# Nanobody variants against a transglycosylase

A helical methionine of the target, a transglycosylase, lay where the first and third complementarity-determining regions (CDR1 and CDR3) of the starting nanobody met its surface. CDR2 rested on neighbouring strands.

Target sequence: MKVTCDRCHKEFDNILKEKEKQIDGQCIIRTYLECPHCGEQYDVCYDSQSTLVLKKQIRRHTAMLGIIRDEHQYRRKLKDIEKKQKRLEREMKILQTKYCKYFEEKED

Starting nanobody: QLQLVESGGGLVQAGGSMRLSCAASGSIIFSYMGWHRQAPGKQRELVAAILAELISYDDSVKGRFTISRDNTKNTVYLQMNSLKVEDTAVYYCARGGLGFTEFDYWGQGTQVTVSS

A model of the two together, with the target as the first chain:
């Protein structure tokens, strides 16, 4: 799969890169794309330990939906998953706003 | 449950236009979102995708198709212009997990038929 770079307009493979830093006493992980032609970087998301745990929980609980046969248990699990997804979205927005600039300093 | 619902397909004459919509039951802001299509007897192929601010298109649709998203409605669109008979397929909306490049969630598909 290929994406088109906004800076140089050349295509490159959609391969995610990760870089982590200790910031404010916690490990923050930046996931990004990097154009191999011009070096321009594109943020995909930021994670903390909390968002990584939420992602794992959502995947695990979503898989459990396939084996739940009781309608009330299924609906309850689905509602719980949706609540975790909303929390994950909120936390990831906060991380992107707060920490994106911490990963830009090296090239200066 | 995490759901993707496609709409907007139908019958259209060659040269015409059509807009597909994909409504997601959750946020798409950090997701890899894409449109795939599958013609009868063919493998499903990626048509267009959006990840972060970057967009990709299959060469066969460049200049004719436009992918976009509305994060407030958790909806992805595919605007299809200058349609050709070769564009006839079932179009699937797909979503990758947050921070993943593989599509994990698929819609049921919407039929697009282009008549000459």
């Amino acid at each position: 799969m290929k994406v088109t770079c906004d800076r140089c307009h050349k295509e490159f493979d959609n391969i995610l890169k990760e870089k982590e830093k200790q910031i404010d006493g916690q490990c923050i992980i930046r996931t990004y794309l990097e154009c191999p032609h011009c070096g321009e970087q594109y943020d995909v998301c930021y994670d903390s330990q909390s968002t990584l745990v939420l992602k794992k929980q959502i995947r695990r609980h979503t898989a459990m939906l396939g084996i739940i046969r009781d309608e009330h248990q299924y609906r309850r699990k689905l509602k719980d998953i949706e609540k975790k997804q909303k929390r994950l979205e909120r936390e990831m927005k906060i991380l992107q706003t707060k920490y994106c600039k911490y990963f830009e300093e090296k090239e200066d | 449950q995490l759901q993707l619902v496609e709409s907007g397909g139908g019958l259209v004459q060659a040269g015409g236009s059509m807009r597909l919509s994909c409504a997601a039951s959750g946020s798409i802001i950090f997701s890899y979102m894409g449109w795939h299509r599958q013609a009868p007897g063919k493998q499903r192929e990626l048509v267009a995708a959006i990840l972060a601010e970057l967009i990709s298109y299959d060469d066969s649709v460049k200049g004719r198709f436009t992918i976009s998203r509305d994060n407030t409605k958790n909806t992805v669109y595919l605007q299809m212009n200058s349609l050709k008979v070769e564009d006839t397929a079932v179009y699937y909306c797909a979503r990758g997990g947050l921070g993943f490049t593989e599509f994990d969630y698929w819609g049921q598909g919407t039929q697009v038929t282009v008549s000459s």

All structures and binding effects were computed, so they are plausible estimates rather than measurements. Residues were numbered sequentially along each chain, not by an antibody scheme. Each design was made by mutating the best binder so far, called the reference, and was compared with it.

Design 1. With L54G and F100E introduced, predicted binding was looser. In CDR2, Leu54 had nestled among target Val3, Asp6, Phe12, Leu33 and Tyr42, while Phe100 of CDR3 had lain against target Arg59. The variant could not be placed reliably. Glycine probably left a largely hydrophobic patch uncovered, although the two mutations were not tested separately.

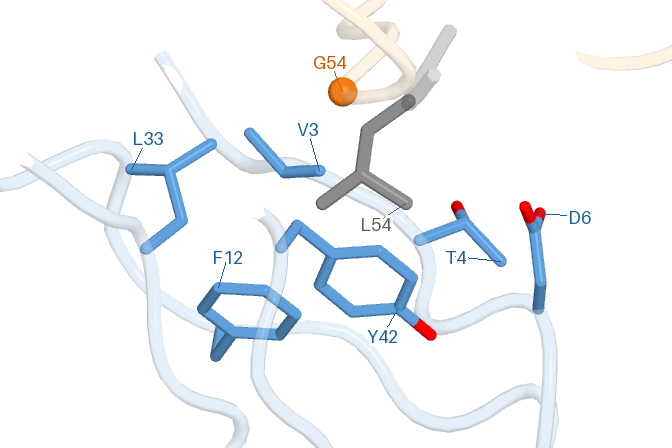
L54G, with the old side chain in gray, the new residue in orange and target residues including Val3, Phe12 and Tyr42 in blue. These views use one predicted model apiece and draw its polar contacts as dashes; a bond that most other predictions lack is treated as absent in the text.

Design 2. The modelled affinity of the L54Y and T101M variant was far lower than that of the reference. Thr101 of CDR3 had touched target Leu16, and no dependable complex emerged after mutation. Tyrosine may have been too bulky for the space that binder Leu54 occupied, but the methionine could also have contributed.

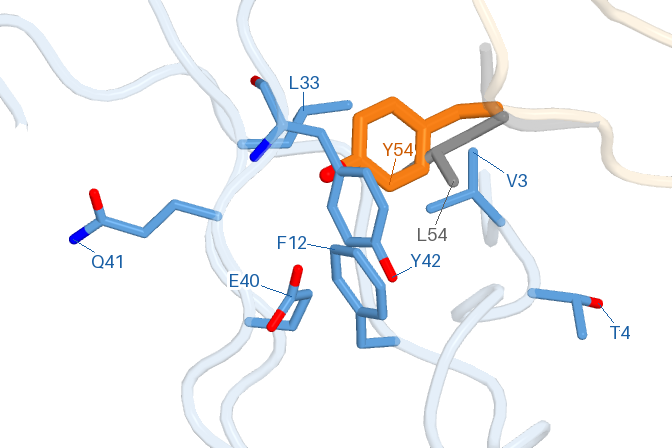
L54Y laid onto the reference pose, near target Val3, Phe12, Leu33 and Tyr42.

Design 3. The binder was changed by I55G and F100G, and predicted binding was enhanced. Like the isoleucine before it, Gly55 of CDR2 formed a backbone hydrogen bond with target Thr4, which required no side chain. Binder residue 100 left target Arg59 and only grazed Leu16, while binder Ala52 gained contact with target Tyr42. Removing bulk may have let the loops settle more favorably. This design became the reference.

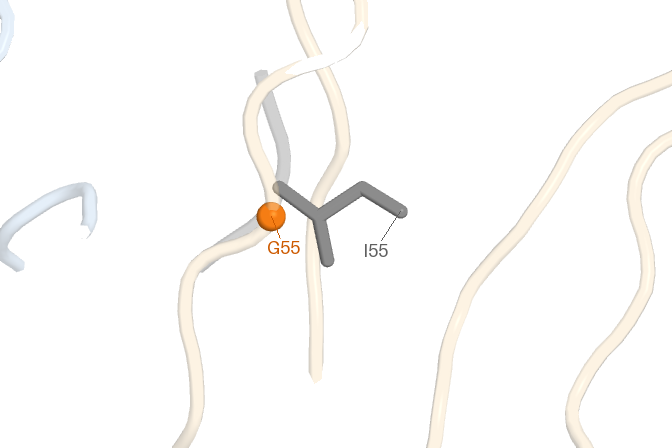
I55G, with no target residue near enough to be drawn.

Design 4. Adding F30M was expected to make binding much weaker. Phe30 of CDR1 had fitted against target Cys45, Met92, Lys93 and Gln96, bridging a strand and a helix. Methionine gave no trustworthy binding mode, suggesting that a flexible hydrophobic chain could not replace a flat ring there.

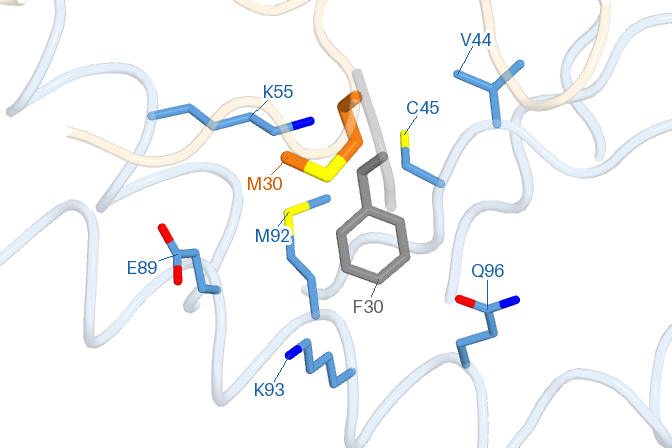
F30M beside target Cys45, Met92, Lys93 and Gln96.

Design 5. Introducing L98P gave tighter computed binding. In CDR3, Pro98 kept the leucine's contacts with target Leu88 and Met92 and added a backbone hydrogen bond to target Lys55. Proline may have held the loop in a shape suited to that bond. Although binder Arg95 lost its salt bridge to target Glu89, the mutation was carried forward.

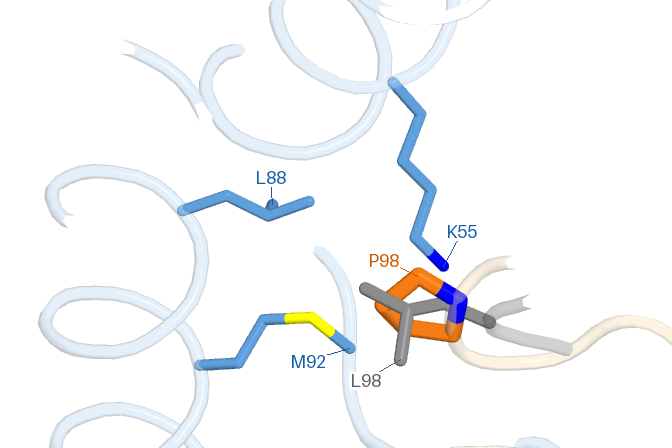
L98P beside target Lys55, Leu88 and Met92.

Design 6. For the Y32H, L51W and L54I variant, predicted affinity fell far below that of the reference. Binder Tyr32 had only brushed target Met1 and Asn14, whereas binder Leu51 had covered target Leu33 and Val44, next to the patch under binder Leu54. The variant lacked a reliable pose, perhaps because the larger or differently branched CDR2 side chains fitted the strands poorly.

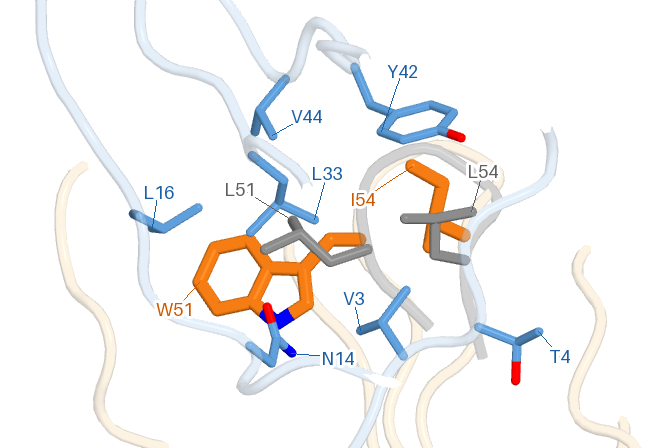
L54I and L51W near target Val3, Leu33, Tyr42 and Val44.

Design 7. The mutations L51A and L54H were followed by a severe impairment of modelled binding. No convincing complex was obtained. Shortening one leucine and making the other polar plausibly weakened the hydrophobic contact between CDR2 and the target strands.

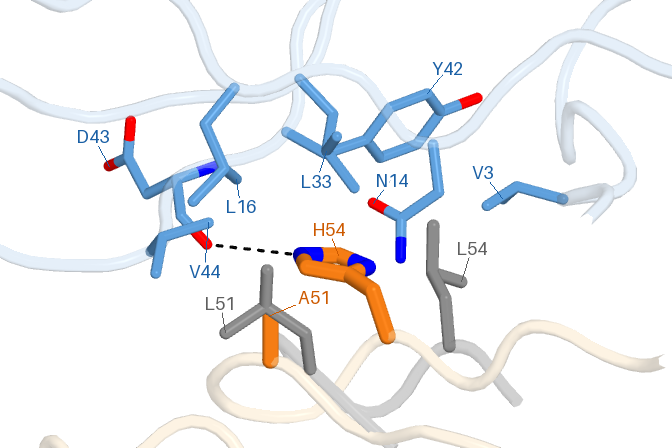
L54H and L51A near target Val3, Leu33, Tyr42 and Val44.

Design 8. Adding I29M, F30M and Y32M to CDR1 was predicted to weaken binding greatly. Binder Ile29 had made only glancing contact with target Val44 and Lys93, and binder Tyr32 was similarly peripheral. The variant's position was uncertain, and loss of the Phe30 ring may have sufficed, as in design 4.

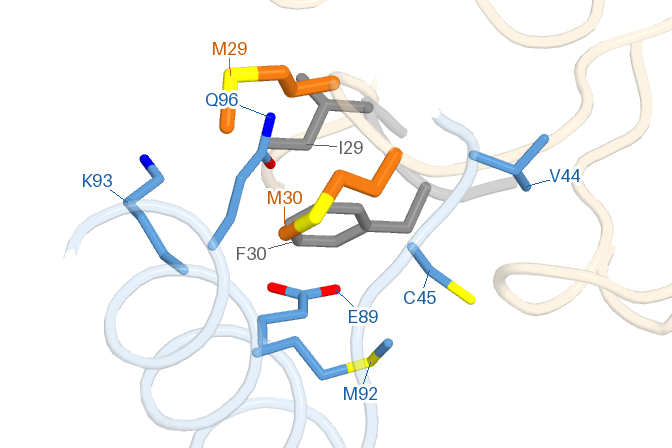
F30M and I29M near target Val44, Cys45, Met92 and Lys93.

Design 9. When S27H was introduced, computed binding loosened. Ser27 of CDR1 had rested on target Glu89. Histidine kept that contact, added a backbone hydrogen bond to it and reached target Lys93, and the salt bridge from binder Arg95 returned. These apparent gains did not explain the outcome.

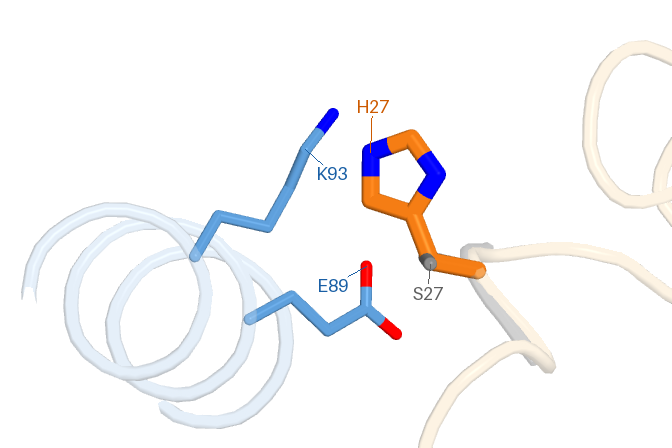
S27H beside target Glu89 and Lys93.

Design 10. The F30W, P98Y and T101Y variant had a higher predicted affinity than the reference. Binder Trp30 still lay against target Cys45, Met92 and Lys93, but also reached Glu89 and hydrogen-bonded to Gln96. Binder Tyr98 retained the proline's contacts and added hydrogen bonds to target Gln85 and Glu89. Binder Tyr101 covered target Asn14 as well as Leu16 and bonded to the Asn14 backbone, while binder Leu51 lost contact with target Leu33. Rings bearing hydrogen-bond donors probably suited these partly hydrophobic, partly polar surfaces. No single mutation could be credited, and all three passed into the reference.

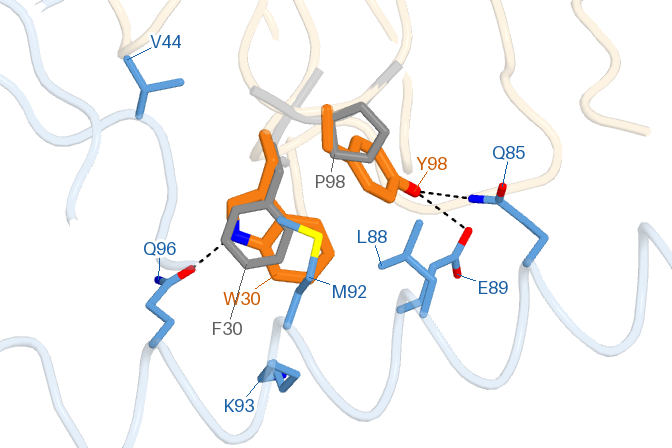
F30W and P98Y among target Gln85, Leu88, Glu89, Met92 and Gln96.

Design 11. The binder received W30F and Y98V, and predicted binding was strongly impaired. Binder Phe30 lost the contact with target Glu89 and the bond to Gln96. Binder Val98 touched target Lys55, Ile58 and Leu88 but made none of the tyrosine's hydrogen bonds. Gains elsewhere, including the salt bridge from binder Arg95, apparently did not compensate.

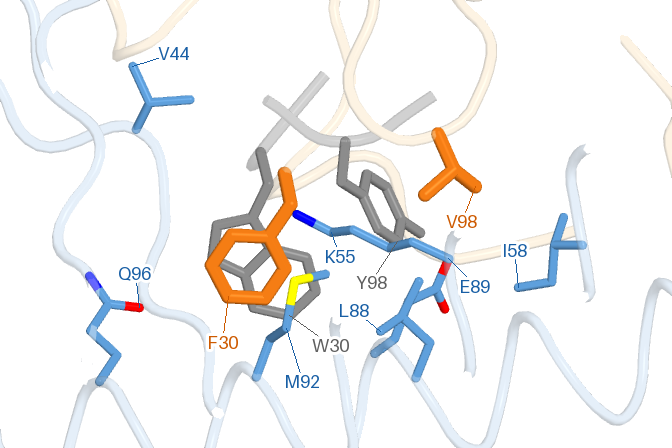
W30F and Y98V near target Lys55, Ile58, Leu88, Met92 and Gln96.

Design 12. Adding W30D, A52E and Y98K was expected to leave binding far weaker. Charged residues replaced both rings on target Met92 and the alanine against target Tyr42, and no credible pose remained. Lost packing and the cost of burying charges were likely causes.

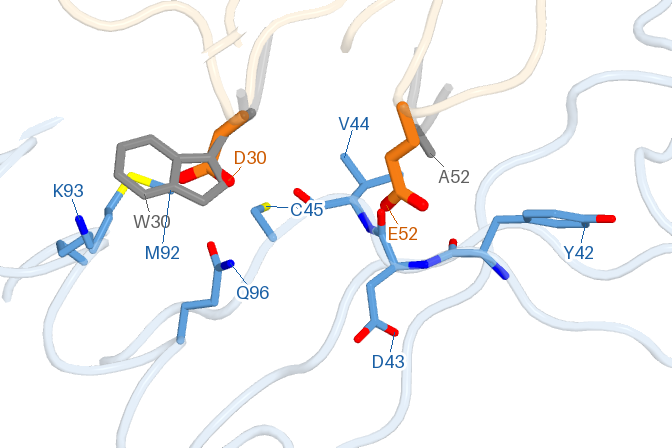
W30D and A52E laid onto the reference pose, near target Tyr42, Cys45 and Met92.

Design 13. With W30Y, A52N and Y101H, modelled binding was much looser. Of the tryptophan's target partners, Tyr30 kept only Met92. Binder Asn52 bonded to the backbone of target Asp43 and Val44, and binder His101 stayed on target Asn14 and Leu16, but binder Leu54 lost target Asp6 and Phe12. New polar contacts seemingly could not replace the lost packing.

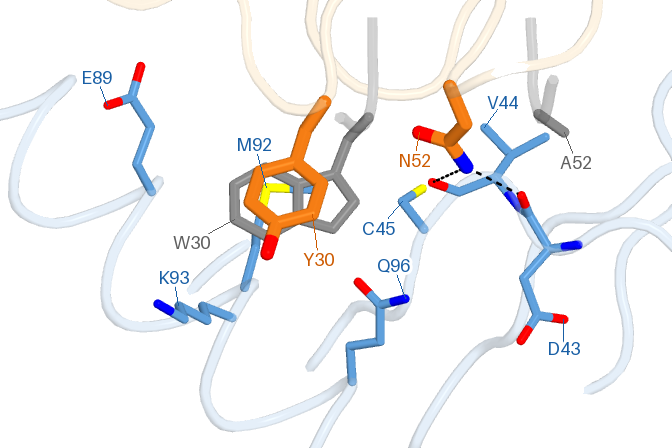
W30Y and A52N near target Asp43, Val44 and Met92.

Design 14. The computed affinity of the W30K and Y98Q variant was far below that of the reference. The nanobody adopted a different pose, with Lys30 against target Leu16, Thr31 and Cys45 and close to the like charge of target Lys55. Binder Gln98 also moved to target Leu16. Removing both rings presumably released the hold on the Met92 helix.

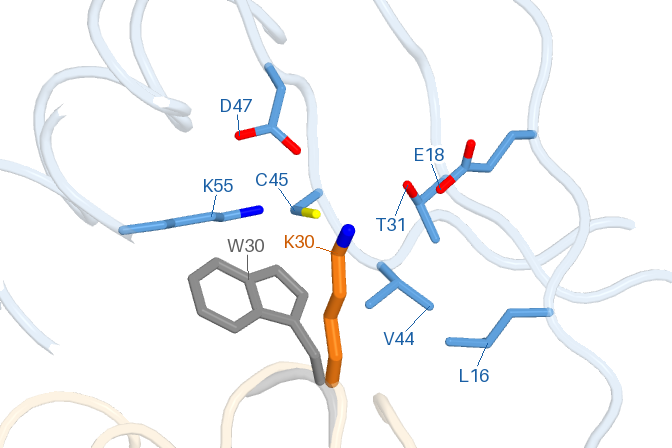
W30K with the reference binder laid onto the new pose, near target Leu16, Thr31, Cys45 and Lys55.

Design 15. The binder was altered by W30Y, S56D and Y57W, and a large predicted impairment followed. Binder Tyr30 kept most of the tryptophan's contacts, including the bond to target Gln96. In CDR2, residue 56 exchanged contact with target Val3 for a bond to Asn14, and Trp57 reached target Thr4. Binder Ser27 and Tyr98 lost their backbone bonds to target Glu89 and Lys55, respectively, but the contacts only partly explained so large a decline.

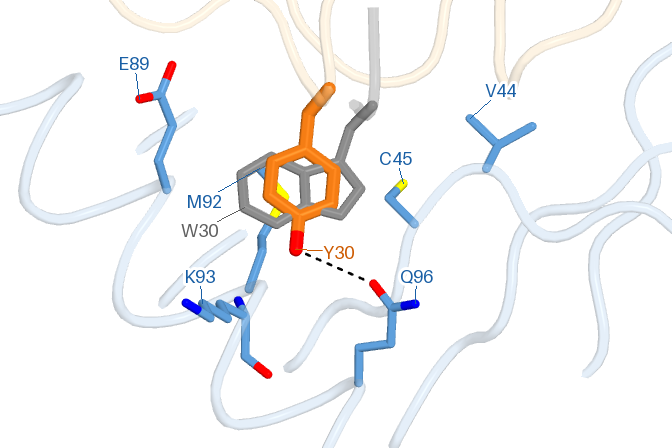
W30Y beside target Cys45, Glu89, Met92, Lys93 and Gln96.

Design 16. Adding W30F and Y101S was predicted to make binding much weaker. Binder Phe30 again lacked the bond to target Gln96, and binder Ser101 made no lasting contact where tyrosine had covered target Asn14 and Leu16. Binder Tyr98 remained, so it was apparently insufficient without the other two mutations of design 10.

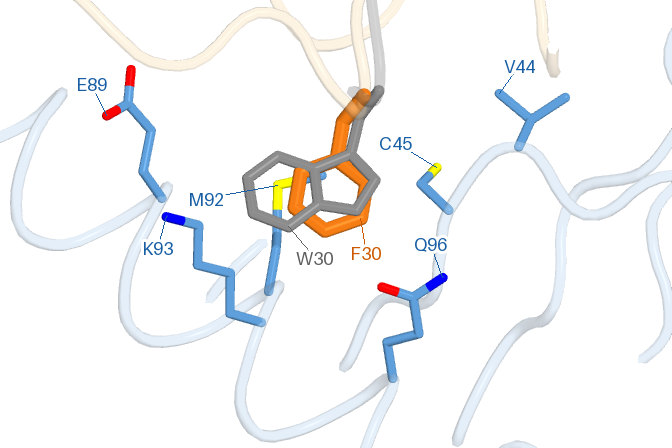
W30F beside target Cys45, Met92, Lys93 and Gln96.

Design 17. Introducing W30E alone gave far looser predicted binding. The variant could not be positioned with confidence. Glutamate removed the ring from target Cys45 and Met92 and may also have been repelled by target Glu89.

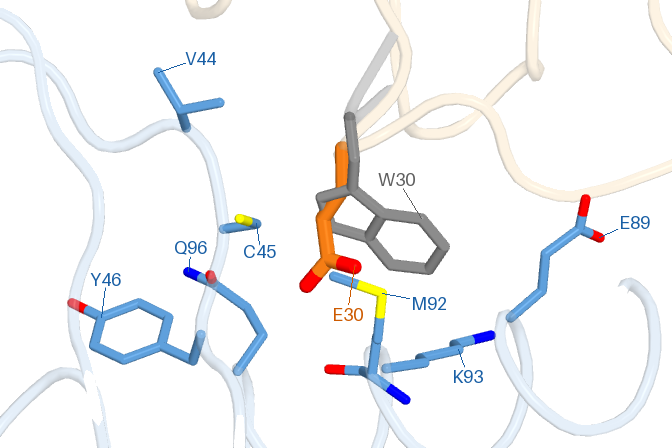
W30E near target Cys45, Glu89, Met92 and Lys93.

Design 10 ranked highest overall, with predicted binding far stronger than that of the starting nanobody. It differed from the start by F30W, I55G, L98Y, F100G and T101Y.

Final nanobody: QLQLVESGGGLVQAGGSMRLSCAASGSIIWSYMGWHRQAPGKQRELVAAILAELGSYDDSVKGRFTISRDNTKNTVYLQMNSLKVEDTAVYYCARGGYGGYEFDYWGQGTQVTVSS

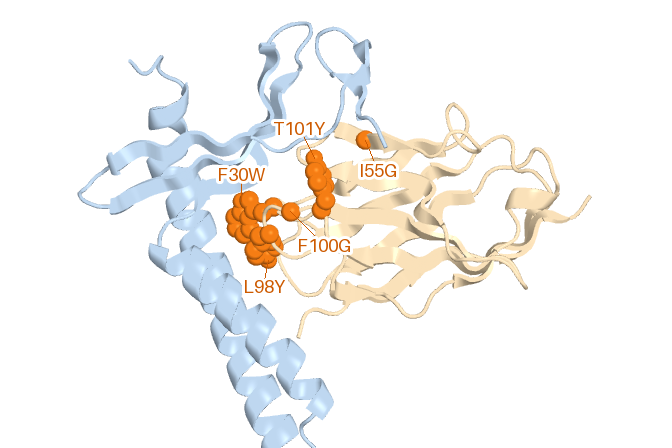
The final complex, with the target in pale blue, the binder in pale orange and side chains that differ from the start as orange spheres.

Taken together, the predictions favored aromatic side chains able to hydrogen-bond at three binder positions: tryptophan at 30 and tyrosine at 98 against the target helix bearing Glu89 and Met92, and tyrosine at 101 over target Asn14 and Leu16. They favored keeping binder Leu51 and Leu54 on the hydrophobic strands, although these were only mutated in combinations, and they preferred the pair of glycines at 55 and 100 to the original residues. Salt bridges from binder Lys62 to target Glu11, and from binder Glu102 and Asp104 to target Arg59, accompanied this core but were not tested. The predictions disfavored flexible or charged residues at 30, changes in size or polarity at 51 and 54, and trading close packing for additional polar contacts.